# Reshaping a minibinder against ribosomal protein S9e

Our target was the small-subunit ribosomal protein S9e (S4p) from Halobacteria.

Target sequence: MTEEGEEGEEFVARLRRYGILGDSDELDAVLSLDVTDVLERRLQTVAYRKGLANTPQQARQFVTHGHVTVGDSRVTAPSRTVAVAEEDDVAFDETSPLTDELHPARADNQE

Starting binder: NLSKKERRFLFFLNKRLIELLMGGTAEEYKKLLEEMRAYKSKIYKAYGKNNKFRIKFDKIYKTIKFQRKEAKEDENQ

Backbone model:
Amino acid sequence: MTEEGEEGEEFVARLRRYGILGDSDELDAVLSLDVTDVLERRLQTVAYRKGLANTPQQARQFVTHGHVTVGDSRVTAPSRTVAVAEEDDVAFDETSPLTDELHPARADNQE
Amino acid sequence: NLSKKERRFLFFLNKRLIELLMGGTAEEYKKLLEEMRAYKSKIYKAYGKNNKFRIKFDKIYKTIKFQRKEAKEDENQ
């Protein structure tokens, strides 16, 4: 196996860990990969799909303003990619007022 | 069909795009765009508009332009 083949296998394994490629996908799938498959693994998208926010734009704001954690870490980058194993660890920071589901900022009214 | 050189070029370019999609900054997208602009005129001169390599190159180029704009808007918030 060449060094290029080893780097390619490591890249594919990373994409599988993040749920961008399926377990049976190989290196050649990278050439045909849909950009949407990558973008759906963004923290903003995961937070929106988990119901932390009512719109994708609201999810981006909550992330950029420091309200969202992945595990014990606050993450402010909406494009941070969430691994499959991390999905259940995406939540509001315990100190955020947004932990209250009735908080006015959680309404779909940001313009 | 894509040649070996064309497949290698597109693979490397796709890998860089995917890495940026996984957490790149507007400046990183800009640097990749600048590199692609240097190739764009040569590719357009060498390949017709219906050529598979050129079509795939253009799709990646347009994707990076859009993602840079979105990243820039996030950083300005």

All structures and effects on binding here were computed, and none has been tested by experiment.

## The far end of helix 3

We began with D74E, in the binder's third helix, where Asp74 formed a salt bridge with the target's Arg60. The mutation was predicted to be beneficial, and this design became the incumbent. Glu74 gave up the salt bridge, lay against the target's Ala77 and Pro78, and hydrogen-bonded to Ser79, including its backbone. The extra methylene probably brought that loop within reach.

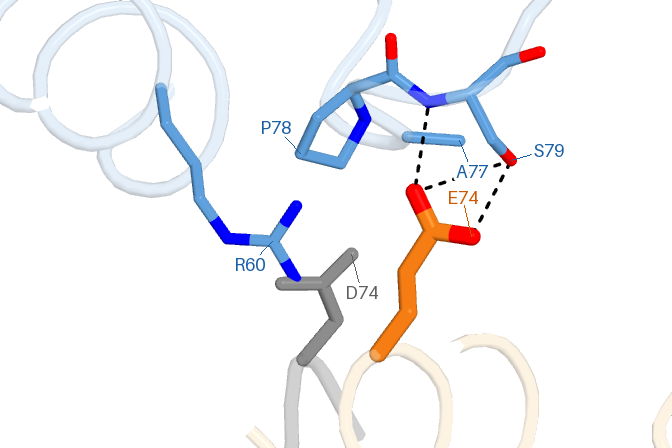
D74E beside target Arg60, Ala77, Pro78 and Ser79, with the old side chain gray, the new one orange and the target's residues blue. Throughout, dashed lines are the polar contacts of just the one model drawn; a bond that most other predictions lack is treated as absent in the text.

## Along the face of helix 1

Next came E19Q, which took the charge off a binder glutamate resting on the target's Phe11. This was predicted to be neutral, so we kept Glu19. Glutamine leaned on the same ring, suggesting that the contact depended on the carbon stem the two side chains share.

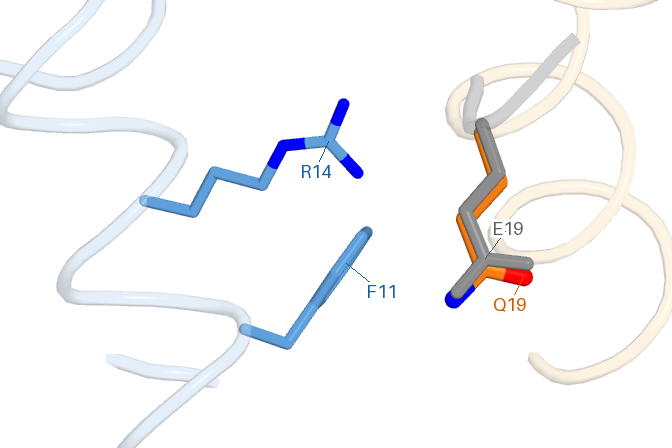
E19Q with the target's Phe11 and Arg14.

Then we paired I18V with E74K. The binder's Ile18 sat among target Phe11, Leu33 and Val38, while Glu74 held the loop around target Ser79. The design was expected to bind about as well as the incumbent, which stayed. Val18 kept Phe11 and Val38 but lost Leu33, and Lys74 left the loop to lie against the target's Arg60, despite their like charges. Both positions seemed tolerant, although opposing effects could have cancelled.

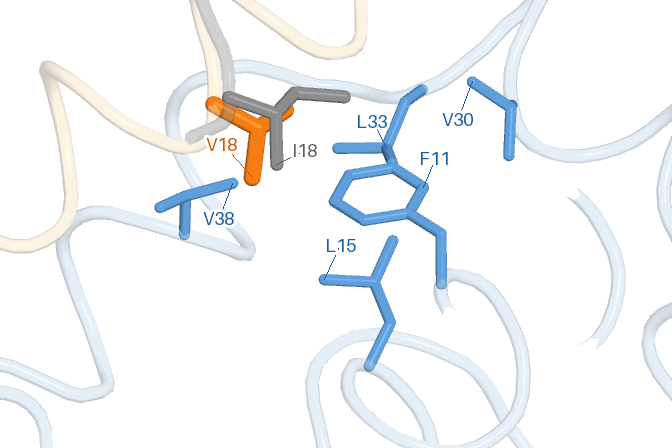
I18V among target Phe11, Leu15, Val30, Leu33 and Val38.

What about L21V with Q77K? The binder's Leu21 touched target Val35 and Val38, and its terminal Gln77 met target Thr64 and hydrogen-bonded to the backbone of Thr76. This pair was predicted to bind worse and was dropped. Val21 traded Val35 for the target's Leu39, and Lys77 made no lasting contact. A shorter, branched side chain may have fitted the hydrophobic surface less well, but the lost hydrogen bond could also have been responsible.

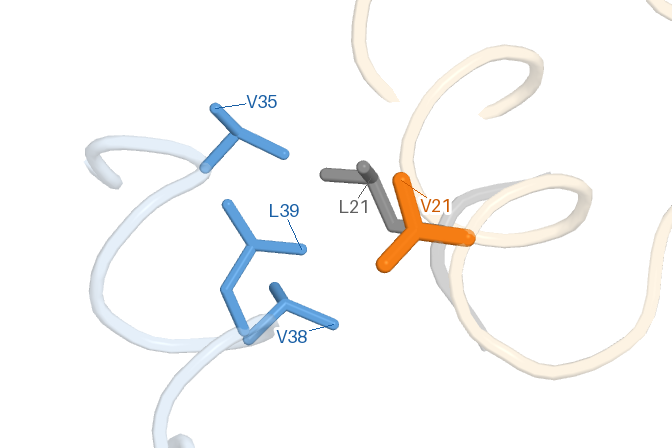
L21V beside target Val35, Val38 and Leu39.

The binder had a Phe11 of its own, lying on the target's Leu27 and Val30, and F11L replaced it. The score was essentially unchanged, so the incumbent remained. Leu11 kept both partners and added target Leu31, while elsewhere the binder lost touch with target Leu33 and Ala77. Apparently this aliphatic patch did not require an aromatic ring.

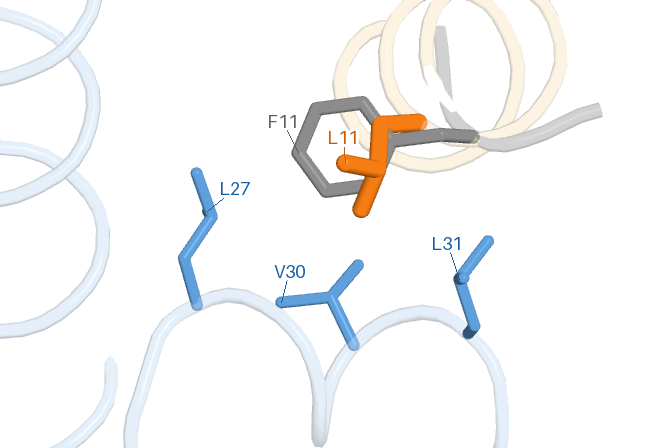
The binder's F11L with target Leu27, Val30 and Leu31.

## Around the target's Tyr18

The next design combined L10I and M22F. The binder's Leu10 only grazed target Leu31, whereas Met22 nestled among target Arg14, Leu15, Tyr18 and Ile20. The result was expected to be a weaker binder, and we kept neither mutation. Ile10 settled against Leu31, and Phe22 exchanged Ile20 for the target's Thr81. A rigid ring may have suited this site less than flexible methionine, though the pairing left the cause open.

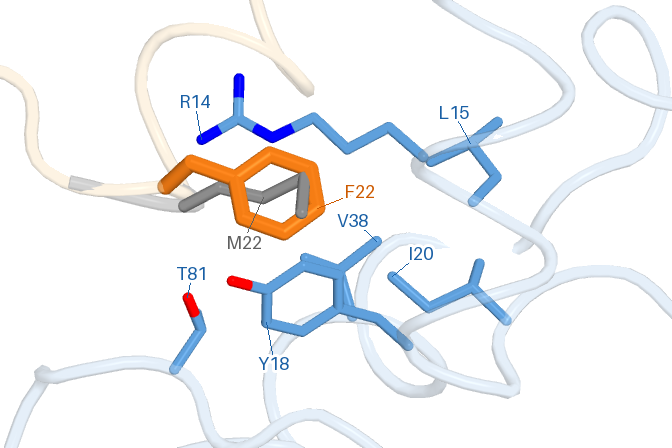
M22F among target Arg14, Leu15, Tyr18, Ile20, Val38 and Thr81.

L21N and M22N together put small amides where the binder had covered target Val35 and Val38 and the site around Tyr18. This design was predicted to bind far worse and was set aside. The binder could no longer be placed reliably on the target, so there were no new contacts to interpret. Removing neighbouring hydrophobic side chains probably undermined the core of the interface, since amides are costly to bury without hydrogen-bond partners.

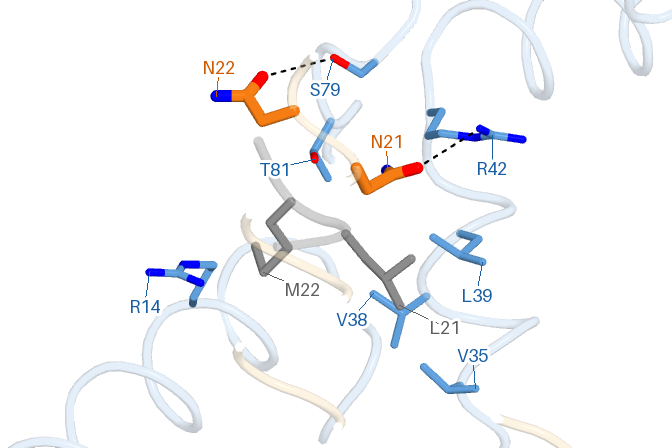
L21N and M22N with target Arg14, Val35, Val38, Leu39, Arg42, Ser79 and Thr81.

M22Q then changed only the methionine, with its contacts to target Arg14, Leu15, Tyr18 and Ile20. It was predicted to be deleterious, and Met22 stayed. Gln22 touched Tyr18 and hydrogen-bonded to it, but lost the other partners. Glutamine is about as long as methionine, so polarity was the likely problem: the new hydrogen bond apparently did not repay the lost nonpolar packing.

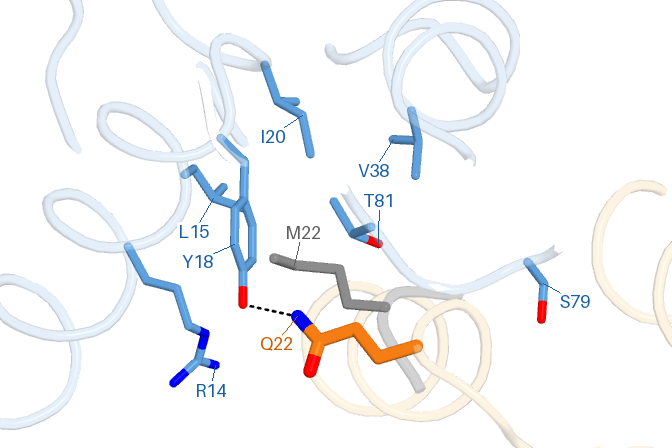
M22Q with the target's Arg14, Leu15, Tyr18, Ile20 and nearby residues.

## The target's stretch from Leu27 to Val35

F11L returned, now alongside N14Q. In the incumbent, the binder's Phe11 lay on target Leu27 and Val30, and Asn14 hydrogen-bonded to the backbone of target Leu31. The pair was predicted to bind better, and both mutations entered the incumbent. Leu11 again added Leu31, while Gln14 rested on Val30 and hydrogen-bonded to its backbone. Because F11L alone had been neutral, the gain probably came from glutamine's longer reach, perhaps helped by the smaller neighbour.

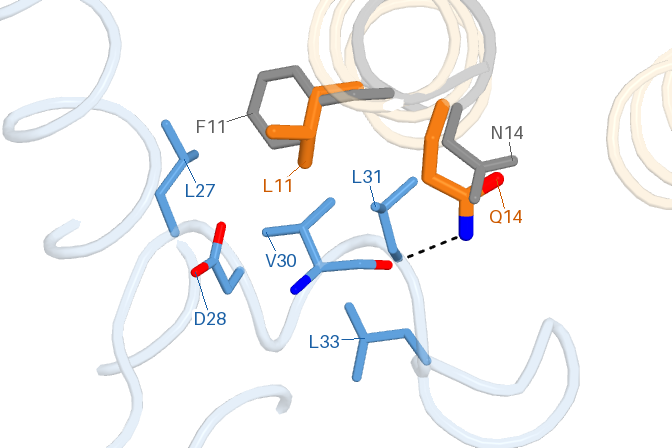
F11L and N14Q with target Leu27, Asp28, Val30, Leu31 and Leu33.

On helix 3, T63D replaced a threonine that touched the target's Val35. This design was superior by the score and became the incumbent. Asp63 still touched Val35, but sat near the target's Asp34, where you would expect repulsion. However, the binder's Lys59, a helical turn away, now formed a salt bridge with Asp34. One plausible reading is that Asp63 helped position that lysine between the carboxylates.

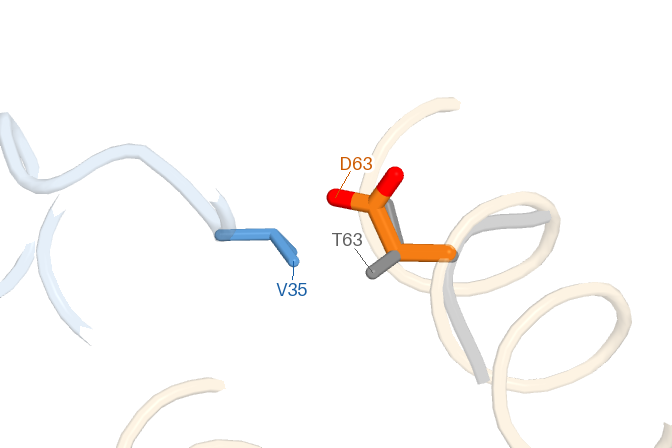
T63D beside the target's Val35.

## Facing the target's Glu7, Phe11 and Tyr18

With that incumbent we tried M22N alone, where the methionine now contacted target Arg14, Tyr18, Ile20 and Thr81. The design was expected to be a weaker binder and was not kept. Asn22 merely brushed the target's Ser79, Arg80 and Thr81. It was probably both too short and too polar for the space methionine had filled.

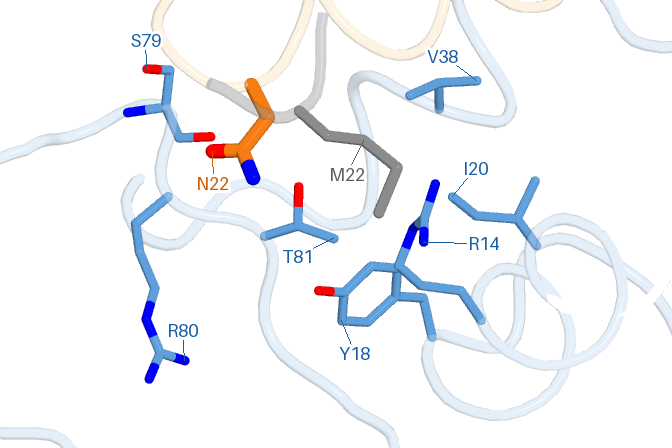
M22N among target Arg14, Tyr18, Ile20, Ser79, Arg80 and Thr81.

K15R and D63E each preserved a charge while enlarging a side chain. The binder's Lys15 had formed a salt bridge with target Glu7 and lain on target Phe11, while Asp63 sat by target Asp34 and Val35. The combination was inferior by the score, so the incumbent stood. Arg15 kept Phe11 and Glu63 kept Val35, but the bridge to Glu7 disappeared, as did the one from binder Lys59 to Asp34. Those losses may explain the result, though neither mutation could be singled out.

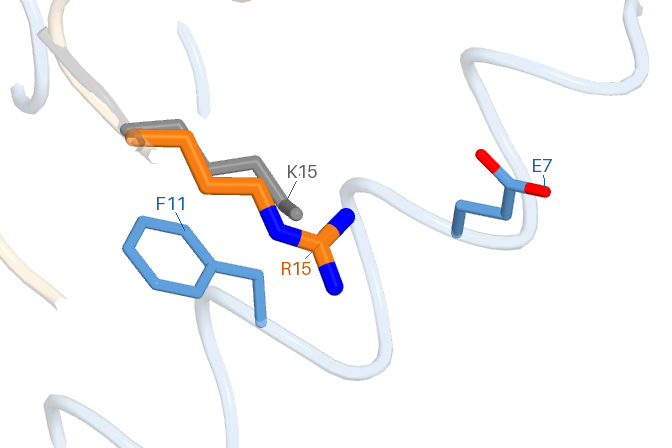
K15R with the target's Glu7 and Phe11.

## Beside the target's Arg60

E74K now came on its own, reversing the charge of a glutamate that, in this incumbent, rested against target Arg60 and Pro78. It was predicted to be neutral, and we retained Glu74. Lys74 still touched Arg60, close to the positive charges of both that residue and target Arg42. With lysine matching glutamate, and glutamate ahead of aspartate, length seemed to matter more here than charge or the earlier hydrogen bonds to Ser79.

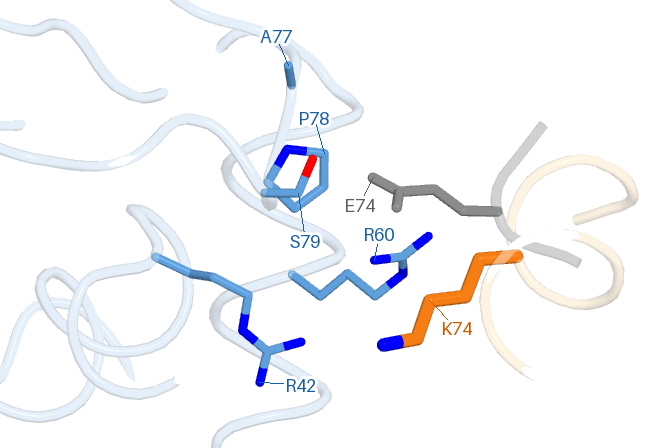
E74K with target Arg42, Arg60, Ala77, Pro78 and Ser79.

## Across the hydrophobic surface under helix 1

We next combined I18V with M22T. The binder's Ile18 lay on target Phe11 and Val38, and Met22 occupied its site by target Tyr18. The design was predicted to bind worse and was discarded. Val18 kept its partners and added target Leu15, but Thr22 only skimmed Tyr18, Val38 and Thr81. Since I18V had been tolerated in an earlier pair, the short, polar threonine was the likelier cause, although it was never tried alone.

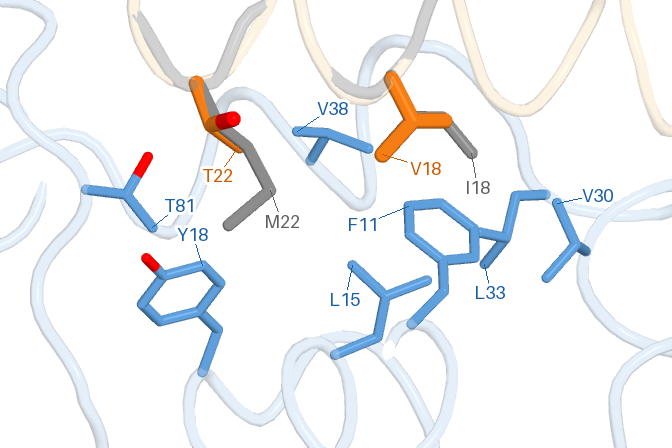
M22T and I18V with target Phe11, Leu15, Tyr18, Val38, Thr81 and their neighbours.

L11M put a methionine where the binder's leucine covered target Leu27, Val30 and Leu31. Predicted binding was about the same, and Leu11 stayed. Met11 covered the same residues. Phenylalanine, leucine and methionine had all fared alike, suggesting that this patch accepted sizeable hydrophobic side chains of quite different shapes.

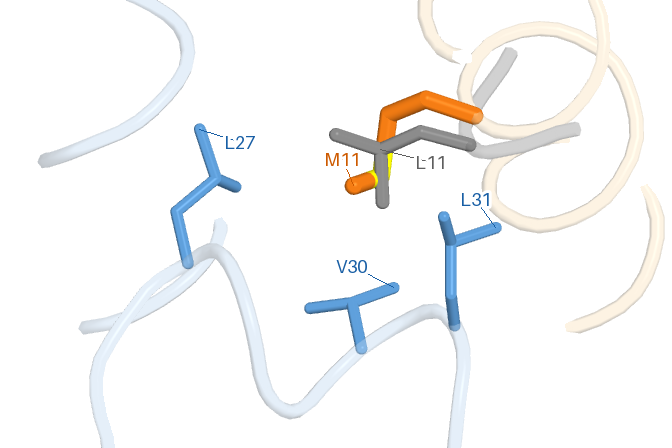
L11M against target Leu27, Val30 and Leu31.

Then came L10K with K15V. The binder's Leu10 made only glancing contact with target Leu31, while Lys15 paired with target Glu7 and leaned on target Phe11. The mutations were predicted to be neutral together, leaving the incumbent in place. Lys10 lay against Leu31 and hydrogen-bonded to its backbone, and Val15 kept Phe11 without the salt bridge. Binder Glu74 also regained its hydrogen bonds to target Ser79. Either the bridge to Glu7 mattered little, or the new contacts made up for it.

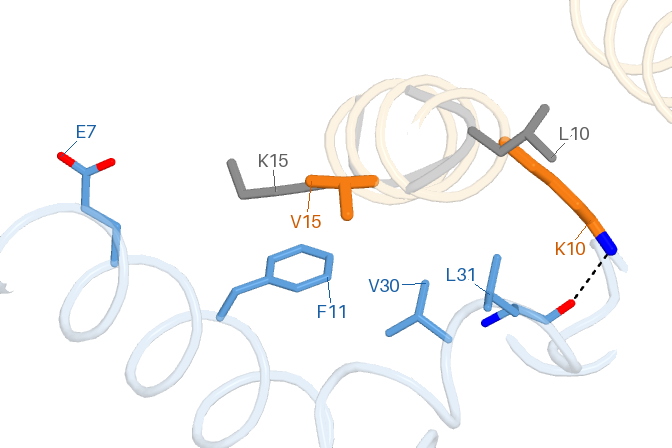
K15V and L10K with target Glu7, Phe11, Val30 and Leu31.

## The interface as a whole

The best design carried F11L, N14Q, T63D and D74E. It was predicted to bind far better than the starting binder, and its interface was modelled with confidence.

Final binder: NLSKKERRFLLFLQKRLIELLMGGTAEEYKKLLEEMRAYKSKIYKAYGKNNKFRIKFDKIYKDIKFQRKEAKEEENQ

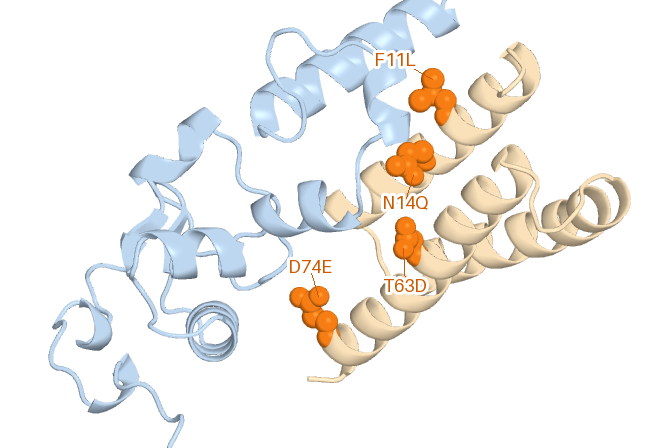
The final complex, with the target pale blue, the binder pale orange and the side chains that differ from the start as orange spheres.

So what did this target want? Above all, the predictions favored a hydrophobic stripe on the binder's first helix: Leu11 on target Leu27, Val30 and Leu31; Ile18 on target Phe11 and Val38; Leu21 on target Val35 and Val38; and Met22 among target Arg14, Tyr18, Ile20 and Thr81. Position 11, and apparently 18, accepted other nonpolar shapes. Position 22 seemed to need a long, flexible, nonpolar side chain, since every design that replaced its methionine lost ground.

Around that stripe, the predictions favored Gln14 reaching the target's backbone at Val30 and Leu33, Asp63 accompanying a salt bridge from binder Lys59 to target Asp34, and a long side chain of either charge at position 74. They argued against polar residues at binder position 22, and most strongly against asparagine at both 21 and 22. On the weaker evidence of paired mutations, they also discouraged a ring at 22, a shorter side chain at 21, and enlarging Lys15 and Asp63 together.